Design review of a minibinder for an Entamoeba selenoprotein F/M domain-containing protein

Target sequence: MILFILLFSLCLSLDSSKYFKTSIETRVVCTRGEGVSTFLEEEVKNYPMVIFMINQKTKDVMKFYNIAGDIIEELDISNYSFKQIVDALDERGFRQFYKEK

Starting binder, 93 residues: DDKKKEFKKALKQFKKLLKEFVEDLEEDGEDFEDEEDEVFEDIDRFNDFLKKALSLANNPKRMRKIIKLNSKYNKVLNKLPELIEEEELEKRQ

Co-folded model of the target and the binder:
Amino acid sequence: MILFILLFSLCLSLDSSKYFKTSIETRVVCTRGEGVSTFLEEEVKNYPMVIFMINQKTKDVMKFYNIAGDIIEELDISNYSFKQIVDALDERGFRQFYKEK
Amino acid sequence: DDKKKEFKKALKQFKKLLKEFVEDLEEDGEDFEDEEDEVFEDIDRFNDFLKKALSLANNPKRMRKIIKLNSKYNKVLNKLPELIEEEELEKRQ
């Protein structure tokens, strides 16, 4: 009963420790991996909860945040393919907009 | 409700700084090779505002607003490839 209530609360609030929003952070285009570059140019706009940020002090990373803005996970995506980036987002509950609405 | 007011305030500040940054670069035909340190300080300052706005984005509508504003910022940064590329090369070396 208590475990069920805790799991249910997490689903309802979505503002605790669950993945709520994501940043992809890279340096300038010329140093990005091909999969990262393709995702940022062609696909990231279809993800309403994913933001691309230029950060000159890091390698290619994907950060996951809870609703409060705390970082709860960080992945080094320097060598990710396009599919691996999409899969990482999908595994954590991030959905893209439908292309046709 | 207090978070909604803080979010709007952060976005307004970010948009104001972005507008001023773009106008400074366009108005004088900036020689950004001579102002590399100032540009990088502005980038960090924008990132600080962006991180604050992101932390306050607790619904999809707020996320969309931040993403749209940040997209304009990223386009401005693409106009400074020498400064950004030079820093990237130094870091790798």
């Amino acid at each position: 009963m208590i475990l069920f209530i805790l799991l249910f609360s997490l689903c309802l609030s979505l503002d605790s420790s669950k993945y709520f929003k994501t940043s992809i952070e890279t340096r300038v285009v010329c140093t990005r991996g091909e999969g990262v570059s393709t995702f940022l140019e062609e696909e990231v706009k279809n993800y309403p909860m994913v933001i691309f940020m230029i950060n000159q002090k890091t390698k290619d990373v994907m950060k996951f945040y809870n609703i409060a803005g705390d970082i709860i996970e960080e992945l080094d995506i320097s060598n990710y393919s396009f599919k691996q980036i999409v899969d990482a987002l999908d595994e954590r509950g991030f959905r893209q907009f439908y292309k046709e609405k | 409700d207090d978070k909604k007011k803080e979010f709007k305030k952060a976005l307004k500040q970010f948009k104001k700084l972005l507008k001023e940054f773009v106008e400074d670069l366009e108005e004088d035909g900036e020689d950004f090779e001579d102002e590399e340190d100032e540009v990088f300080e502005d980038i960090d300052r924008f990132n600080d505002f962006l991180k604050k706005a992101l932390s306050l984005a607790n619904n999809p509508k707020r996320m969309r607003k931040i993403i749209k504003l940040n997209s304009k910022y990223n386009k401005v940064l693409n106009k400074l490839p020498e400064l950004i590329e030079e820093e990237e090369l130094e870091k790798r070396q």

The site centers on the target strand that carries Ile51, Phe52, Met53 and Ile54, together with Lys21 and Tyr65 on other strands and Met49 in a loop. It offers hydrophobic side chains to pack against and backbone groups available for hydrogen bonds. The starting binder meets it mainly with its second and third helices. All structures and binding outcomes here are computational predictions from a model, not measured results. Each candidate is built from, and compared with, the working design, meaning the best one up to that point.

1. The first candidate changes the binder's asparagine 70 to leucine and is much less likely to bind, by the model. Asn70, in the third helix, packs against the target's Ile51 and hydrogen-bonds to the backbone of Phe52. Leucine is similar in size but cannot make that bond, which may be why the model finds no reliable placement for the binder. Asn70 stays.

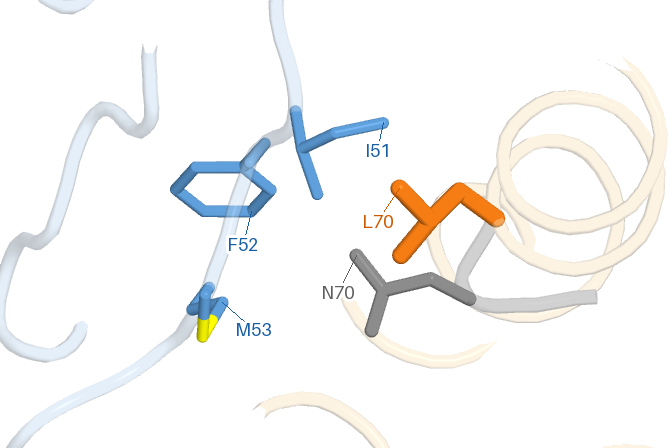
Asparagine 70 to leucine beside target Ile51, Phe52 and Met53, with the old side chain gray, the new one orange and target residues blue. Only one of the repeated predictions is pictured each time, with dashes for its possible hydrogen bonds; some don't hold up in repeat predictions, and the text doesn't count them.

2. Changing asparagine 70 to lysine also makes binding far less likely in the model. Lysine rests against the target's Ile51 and Phe52 but lacks the bond to the Phe52 backbone, and the binder's Asn74 loses its own bond there. Both replacements suggest that this position needs a short polar group that fits the strand's backbone, so the asparagine is kept.

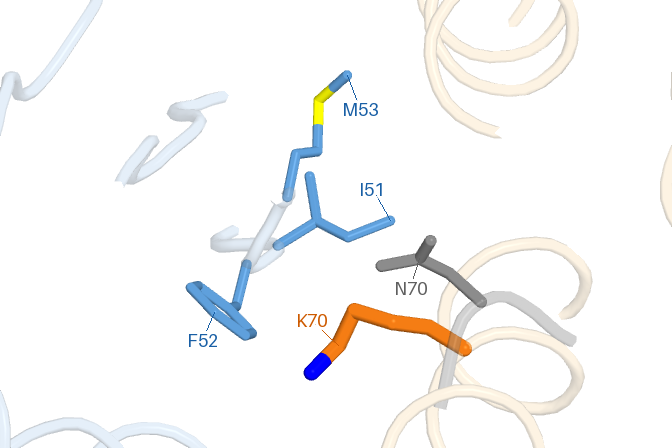
Asparagine 70 to lysine, with target Ile51, Phe52 and Met53.

3. With leucine 54 changed to alanine, the model rates the binder much less likely to bind. Leu54, in the second helix, lies against the target's Ile51 and Tyr65 while its backbone hydrogen-bonds to Lys21. The candidate has no dependable pose, probably because a methyl group leaves this hydrophobic patch underfilled. Leu54 remains.

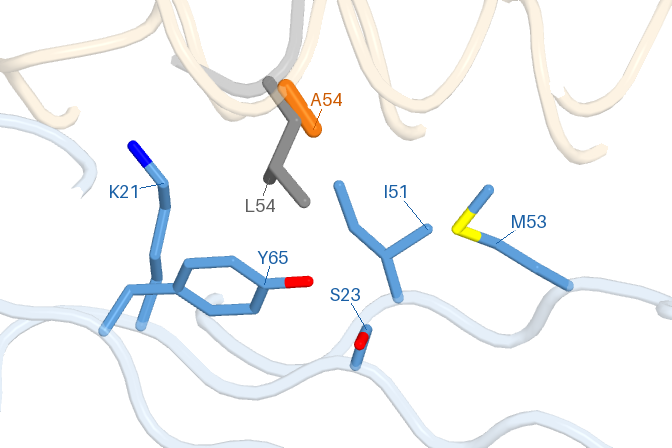
Leucine 54 to alanine, with target Lys21, Ser23, Ile51, Met53 and Tyr65.

4. This candidate combines leucine 56 to methionine, alanine 57 to serine and asparagine 58 to serine, and its modelled chance of binding falls sharply. At the end of the second helix, Leu56 only grazes the target's Lys21. In the following loop, the backbone of Ala57 bonds to Lys21, and Asn58 touches target Ile67. No trustworthy pose emerges and the blame cannot be divided, so all three replacements are dropped.

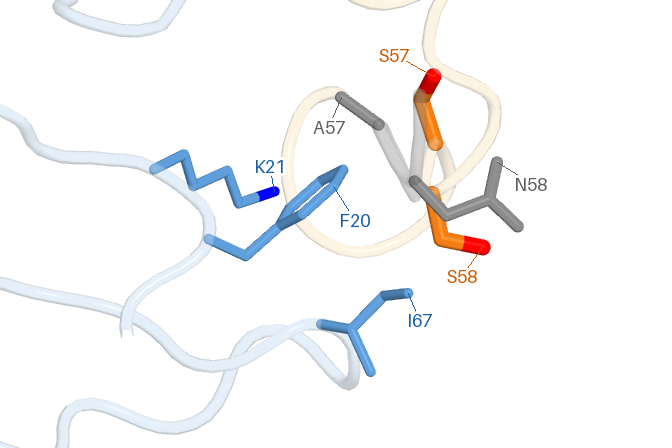
Alanine 57 to serine and asparagine 58 to serine, with target Phe20, Lys21 and Ile67.

5. Methionine 63 to leucine, glutamate 87 to arginine and glutamate 88 to arginine together leave the binder far less likely to bind, by the model. Met63, in the third helix, packs against the target's Lys21 and Met49. In the fourth helix, Glu88 forms a salt bridge with target Arg27, while Glu87 has no lasting partner. Charge reversal near Arg27 or a poorer fit at position 63 could explain why no convincing complex forms. None of the three is kept.

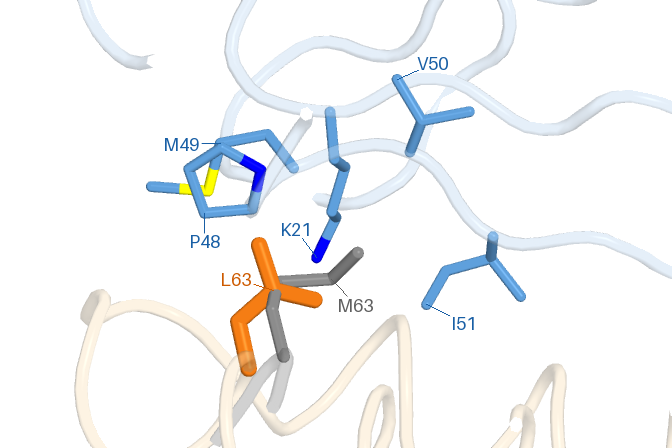
Methionine 63 to leucine, with target Lys21, Pro48, Met49, Val50 and Ile51.

6. Asparagine 47 to aspartate, leucine 77 to valine and asparagine 78 to phenylalanine give a candidate that is more likely to bind, by the model. In the second helix, position 47 trades a hydrogen bond to the target's Ile54 backbone for contact with Asn55. In the third, Val77 keeps target Ile54 and adds Val28, while Phe78 packs against Phe52 where asparagine only brushed Val29. The binder's Asp44 loses its salt bridge to target Lys57. Broader hydrophobic packing plausibly outweighs the lost polar contacts, though no single replacement can take the credit. All three enter the working design.

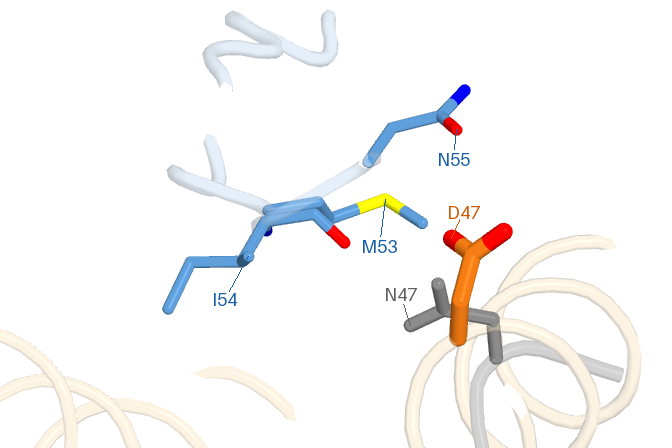
Asparagine 47 to aspartate, with target Met53, Ile54 and Asn55.

7. The replacements leucine 54 to tryptophan, proline 60 to phenylalanine and isoleucine 67 to tyrosine make the candidate much less likely to bind in the model. Trp54 keeps leucine's partners and adds the target's Met53. In the third helix, Phe60 and Tyr67 still meet target Met49 and Ile51 respectively, but the binder's Ile66 comes off Ile51. Three large rings may crowd a surface that smaller side chains already cover. The set is discarded.

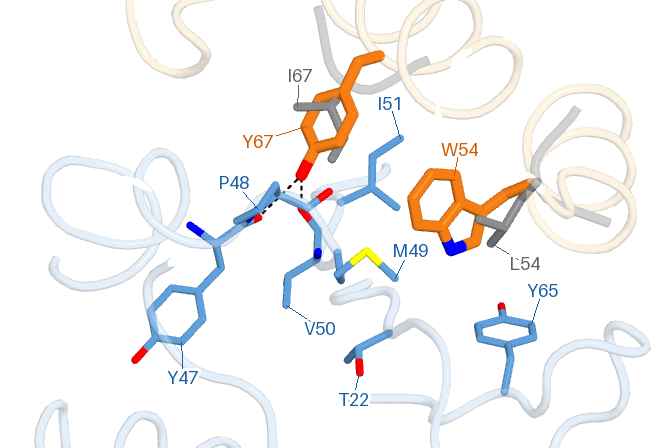
Leucine 54 to tryptophan and isoleucine 67 to tyrosine, with target Thr22, Tyr47, Pro48, Met49, Val50, Ile51 and Tyr65.

8. By the model, changing leucine 50 to histidine makes binding far less likely. Both side chains reach from the second helix to the target's Met53, and nearby contacts show a mix of gains and losses. A polar, rigid imidazole is presumably a poorer partner for methionine than leucine is. Leu50 is retained.

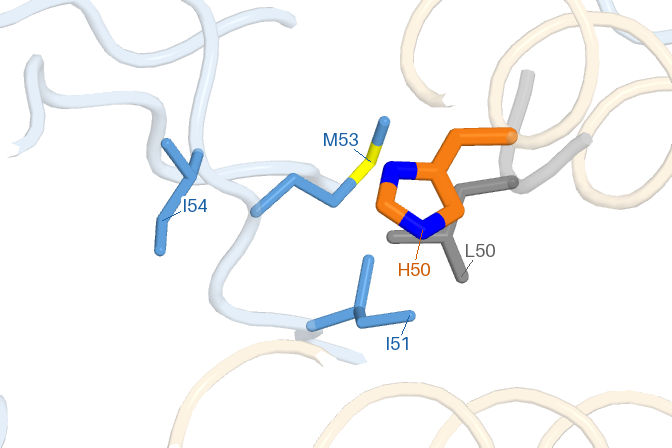
Leucine 50 to histidine, with target Ile51, Met53 and Ile54.

9. A candidate with leucine 50 to valine, isoleucine 67 to leucine and asparagine 74 to leucine is much less likely to bind, the model finds. The original residues meet the target's Met53, Ile51 and Phe52 respectively, and Asn74 also bonds to the Phe52 backbone. Shortening one side chain, reshaping another and removing an amide disturbs three points along one strand, and the model cannot settle on a pose. The cause is not isolated, and the working design stands.

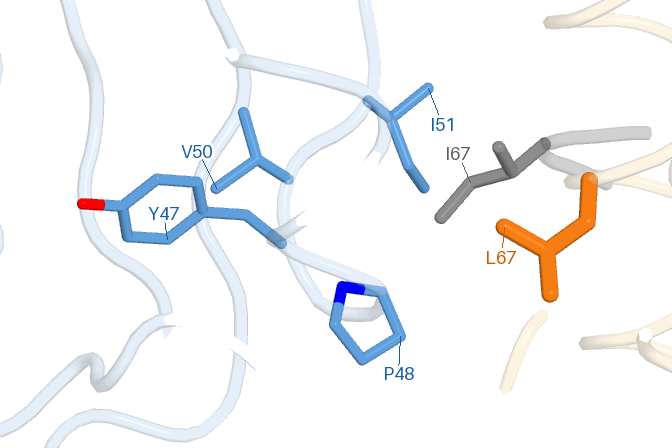
Isoleucine 67 to leucine, with target Tyr47, Pro48, Val50 and Ile51.

10. Phenylalanine 40 to tyrosine, leucine 54 to tryptophan and tyrosine 73 to lysine together sharply lower the modelled likelihood of binding. Phe40, in the second helix, packs against the target's Val28 and Gln56, and Tyr73, in the third, against target Ile54. The candidate has no credible pose. Trp54 is shared with candidate 7, which makes it a suspect, but the added hydroxyl at 40 or the charge at 73 could also be responsible. None is carried forward.

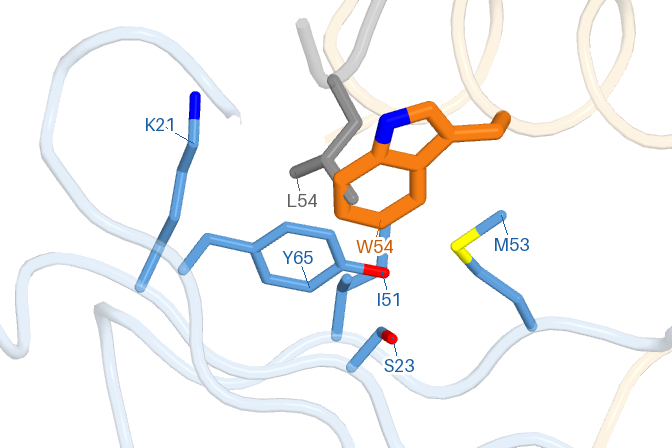
Leucine 54 to tryptophan laid onto the earlier design's pose, with target Lys21, Ser23, Ile51, Met53 and Tyr65.

11. Changed alone, leucine 54 to phenylalanine yields a binder that the model considers less likely to bind. The ring keeps the target's Lys21, Ile51 and Tyr65 and adds Met53, so lost contacts do not explain the result. Taken with the alanine and tryptophan candidates, it suggests a site suited to a medium aliphatic side chain. Leucine stays.

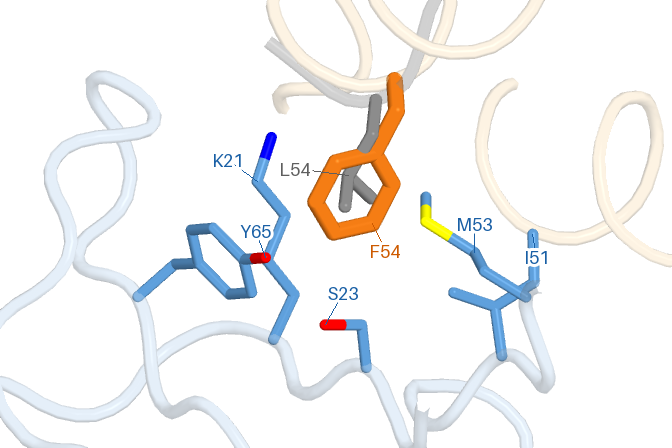
Leucine 54 to phenylalanine, with target Lys21, Ser23, Ile51, Met53 and Tyr65.

12. Binding is also less likely, by the model, after changing isoleucine 43 to valine. Ile43 reaches from the second helix to the target's Val28, whereas valine, one carbon shorter, holds no consistent contact. The pose shifts, and the binder's Phe40, Ile66 and Tyr73 lose packing even as other contacts form. Isoleucine's reach seems to help seat the helix, and it is kept.

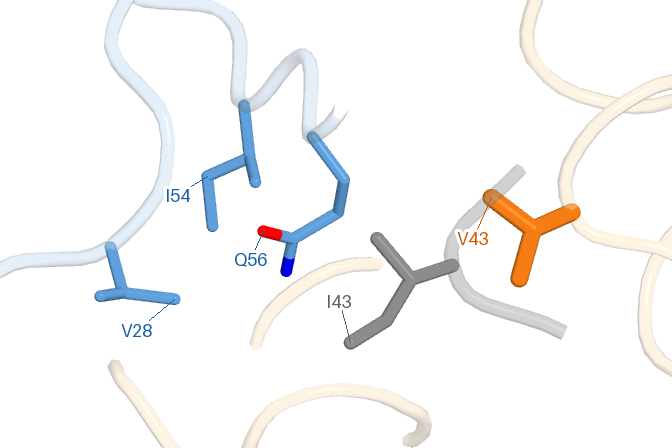
Isoleucine 43 to valine, with target Val28, Ile54 and Gln56.

13. Aspartate 47 to tyrosine makes the binder more likely to bind, according to the model. Aspartate touches only the target's Asn55. Tyrosine packs against Glu25, Met53 and Asn55 and hydrogen-bonds to Glu25, Asn55 and Lys63, while the binder's Phe40, Ile43 and Asp44 gain contacts with target Gln56. A ring tipped with a hydroxyl appears to suit this spot, where hydrophobic surface meets polar side chains. Tyr47 joins the working design.

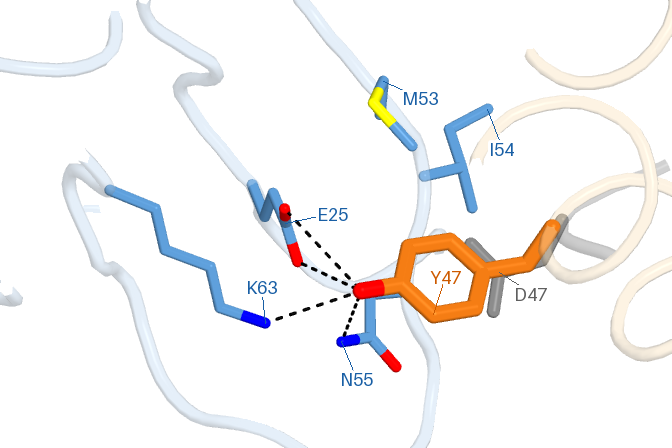
Aspartate 47 to tyrosine, with target Glu25, Met53, Ile54, Asn55 and Lys63.

14. When the replacement is tyrosine 73 to leucine, the model judges binding less likely. Tyr73 now only skims the target's Ile54, and leucine makes no regular contact at all. Elsewhere, the binder's Tyr47 loses its bond to target Lys63, and its Gln93 leaves target Val29. Tyrosine may contribute more than its light contact implies, and it remains.

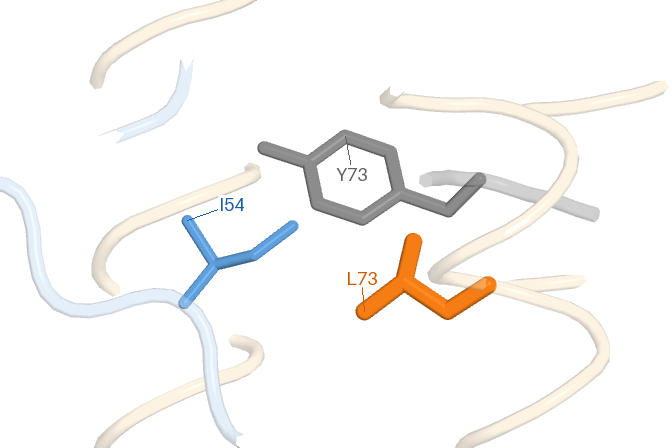
Tyrosine 73 to leucine, with target Ile54.

15. Glutamine 93 to asparagine leaves the candidate about as likely to bind as the working design, by the model. This terminal glutamine packs against the target's Arg27 and Val29 and bonds to the backbone of Val28 and Val29. Asparagine keeps the Val29 packing and bonds to Arg27 through its own backbone. The contacts that binder Phe40, Ile43 and Asp44 gained with target Gln56 disappear, while binder Arg92 forms one. These peripheral contacts seem interchangeable, and Gln93 stays.

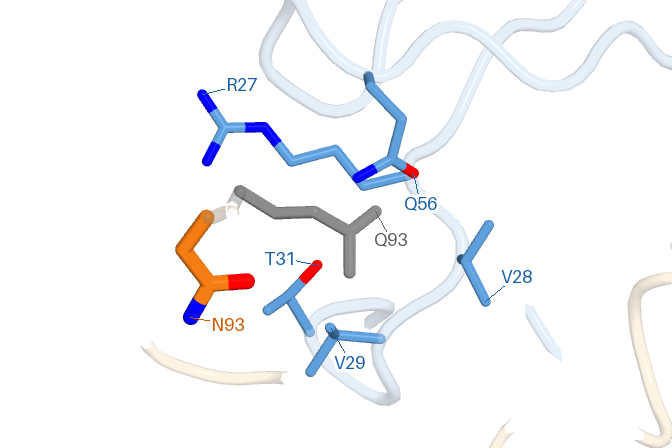
Glutamine 93 to asparagine, with target Arg27, Val28, Val29, Thr31 and Gln56.

16. The modelled likelihood of binding is essentially unchanged by lysine 51 to arginine. In the second helix, lysine hardly reaches the target's Met53, whereas arginine lies against Met53 and Tyr65. The same Gln56 contacts drop out as in candidate 15, so gain and loss may cancel, or neither may matter much. The working design keeps Lys51.

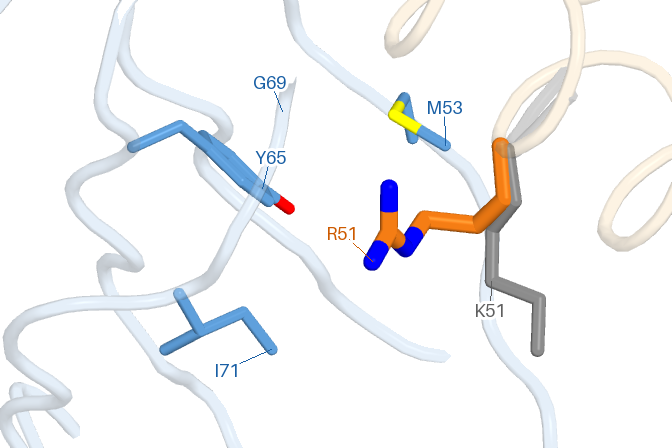
Lysine 51 to arginine, with target Met53, Tyr65, Gly69 and Ile71.

17. With serine 55 changed to aspartate, the binder is more likely to bind, by the model. Serine, late in the second helix, sits loosely near the target's Lys21 and its loop from Ile67 to Gly69. Asp55 bonds to Lys21 through its backbone, and its negative charge may complement the lysine, although no salt bridge appears. The binder's Phe40, Ile43 and Ile67 gain packing on target Val28, Ile54 and Pro48 respectively. Binder Tyr47 loses its bond to target Lys63 and Asn74 its bond to the Phe52 backbone, so neither bond looks indispensable. Asp55 is adopted.

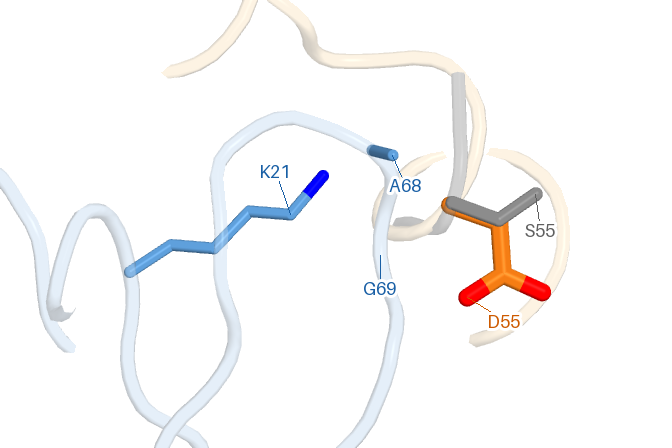
Serine 55 to aspartate, with target Lys21, Ala68 and Gly69.

18. Tyrosine 73 to phenylalanine makes binding much less likely in the model. In the current working design, Tyr73 packs against the target's Phe52 and Met53 and hydrogen-bonds to the Ile54 backbone. Phenylalanine lacks only the hydroxyl, yet it retains just a glancing contact with Ile54. The hydroxyl probably holds the ring against the strand, and leucine has no such anchor either. Tyr73 is kept.

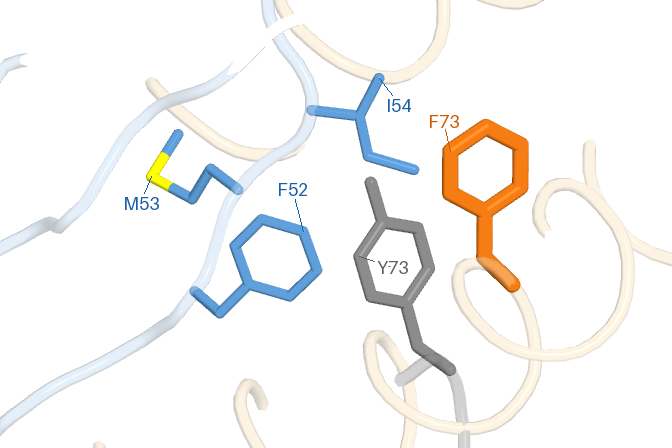
Tyrosine 73 to phenylalanine, with target Phe52, Met53 and Ile54.

The best design overall is candidate 17, which differs from the start by Tyr47, Asp55, Val77 and Phe78. By the model, it is far more likely to bind than the starting design, and its interface is predicted with confidence.

Final sequence: DDKKKEFKKALKQFKKLLKEFVEDLEEDGEDFEDEEDEVFEDIDRFYDFLKKALDLANNPKRMRKIIKLNSKYNKVVFKLPELIEEEELEKRQ

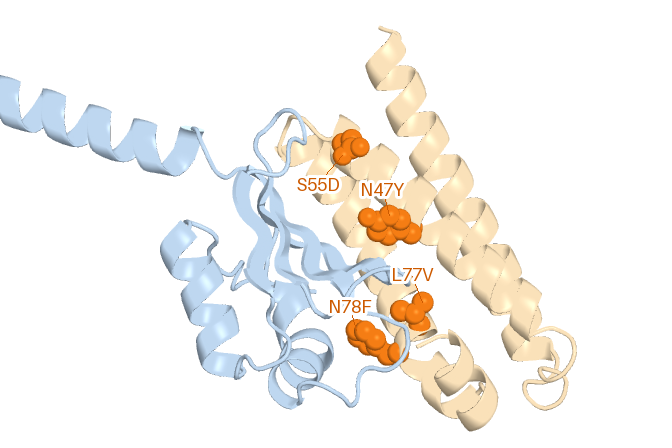
The whole final complex, with the target pale blue, the binder pale orange and the side chains that differ from the start as orange spheres.

The predictions favor a binder that covers the target strand from Ile51 to Ile54 with hydrophobic side chains and bonds to its backbone at specific points. Binder Asn70 supplies a short amide for the Phe52 backbone, and Tyr73 a hydroxyl for the Ile54 backbone. Leucines at binder positions 50 and 54 fit against target Met53 and against Ile51 and Tyr65, while isoleucine at 43 gives the reach that valine lacks.

Around that core, the model favors tyrosine at binder position 47, facing target Glu25, Met53 and Asn55, and aspartate at 55, near Lys21. Binder Val77 and Phe78 extend the packing over target Phe52, although they are favored only as part of a group. Binder positions 51 and 93 tolerate the conservative replacements tried.

The predictions argue against removing the amide at binder position 70 or the hydroxyl at 73, putting histidine at 50, shortening 43, and either shrinking 54 or making it aromatic. An added contact alone is a poor guide on this target, where the shape and polarity of the side chain appear to matter more.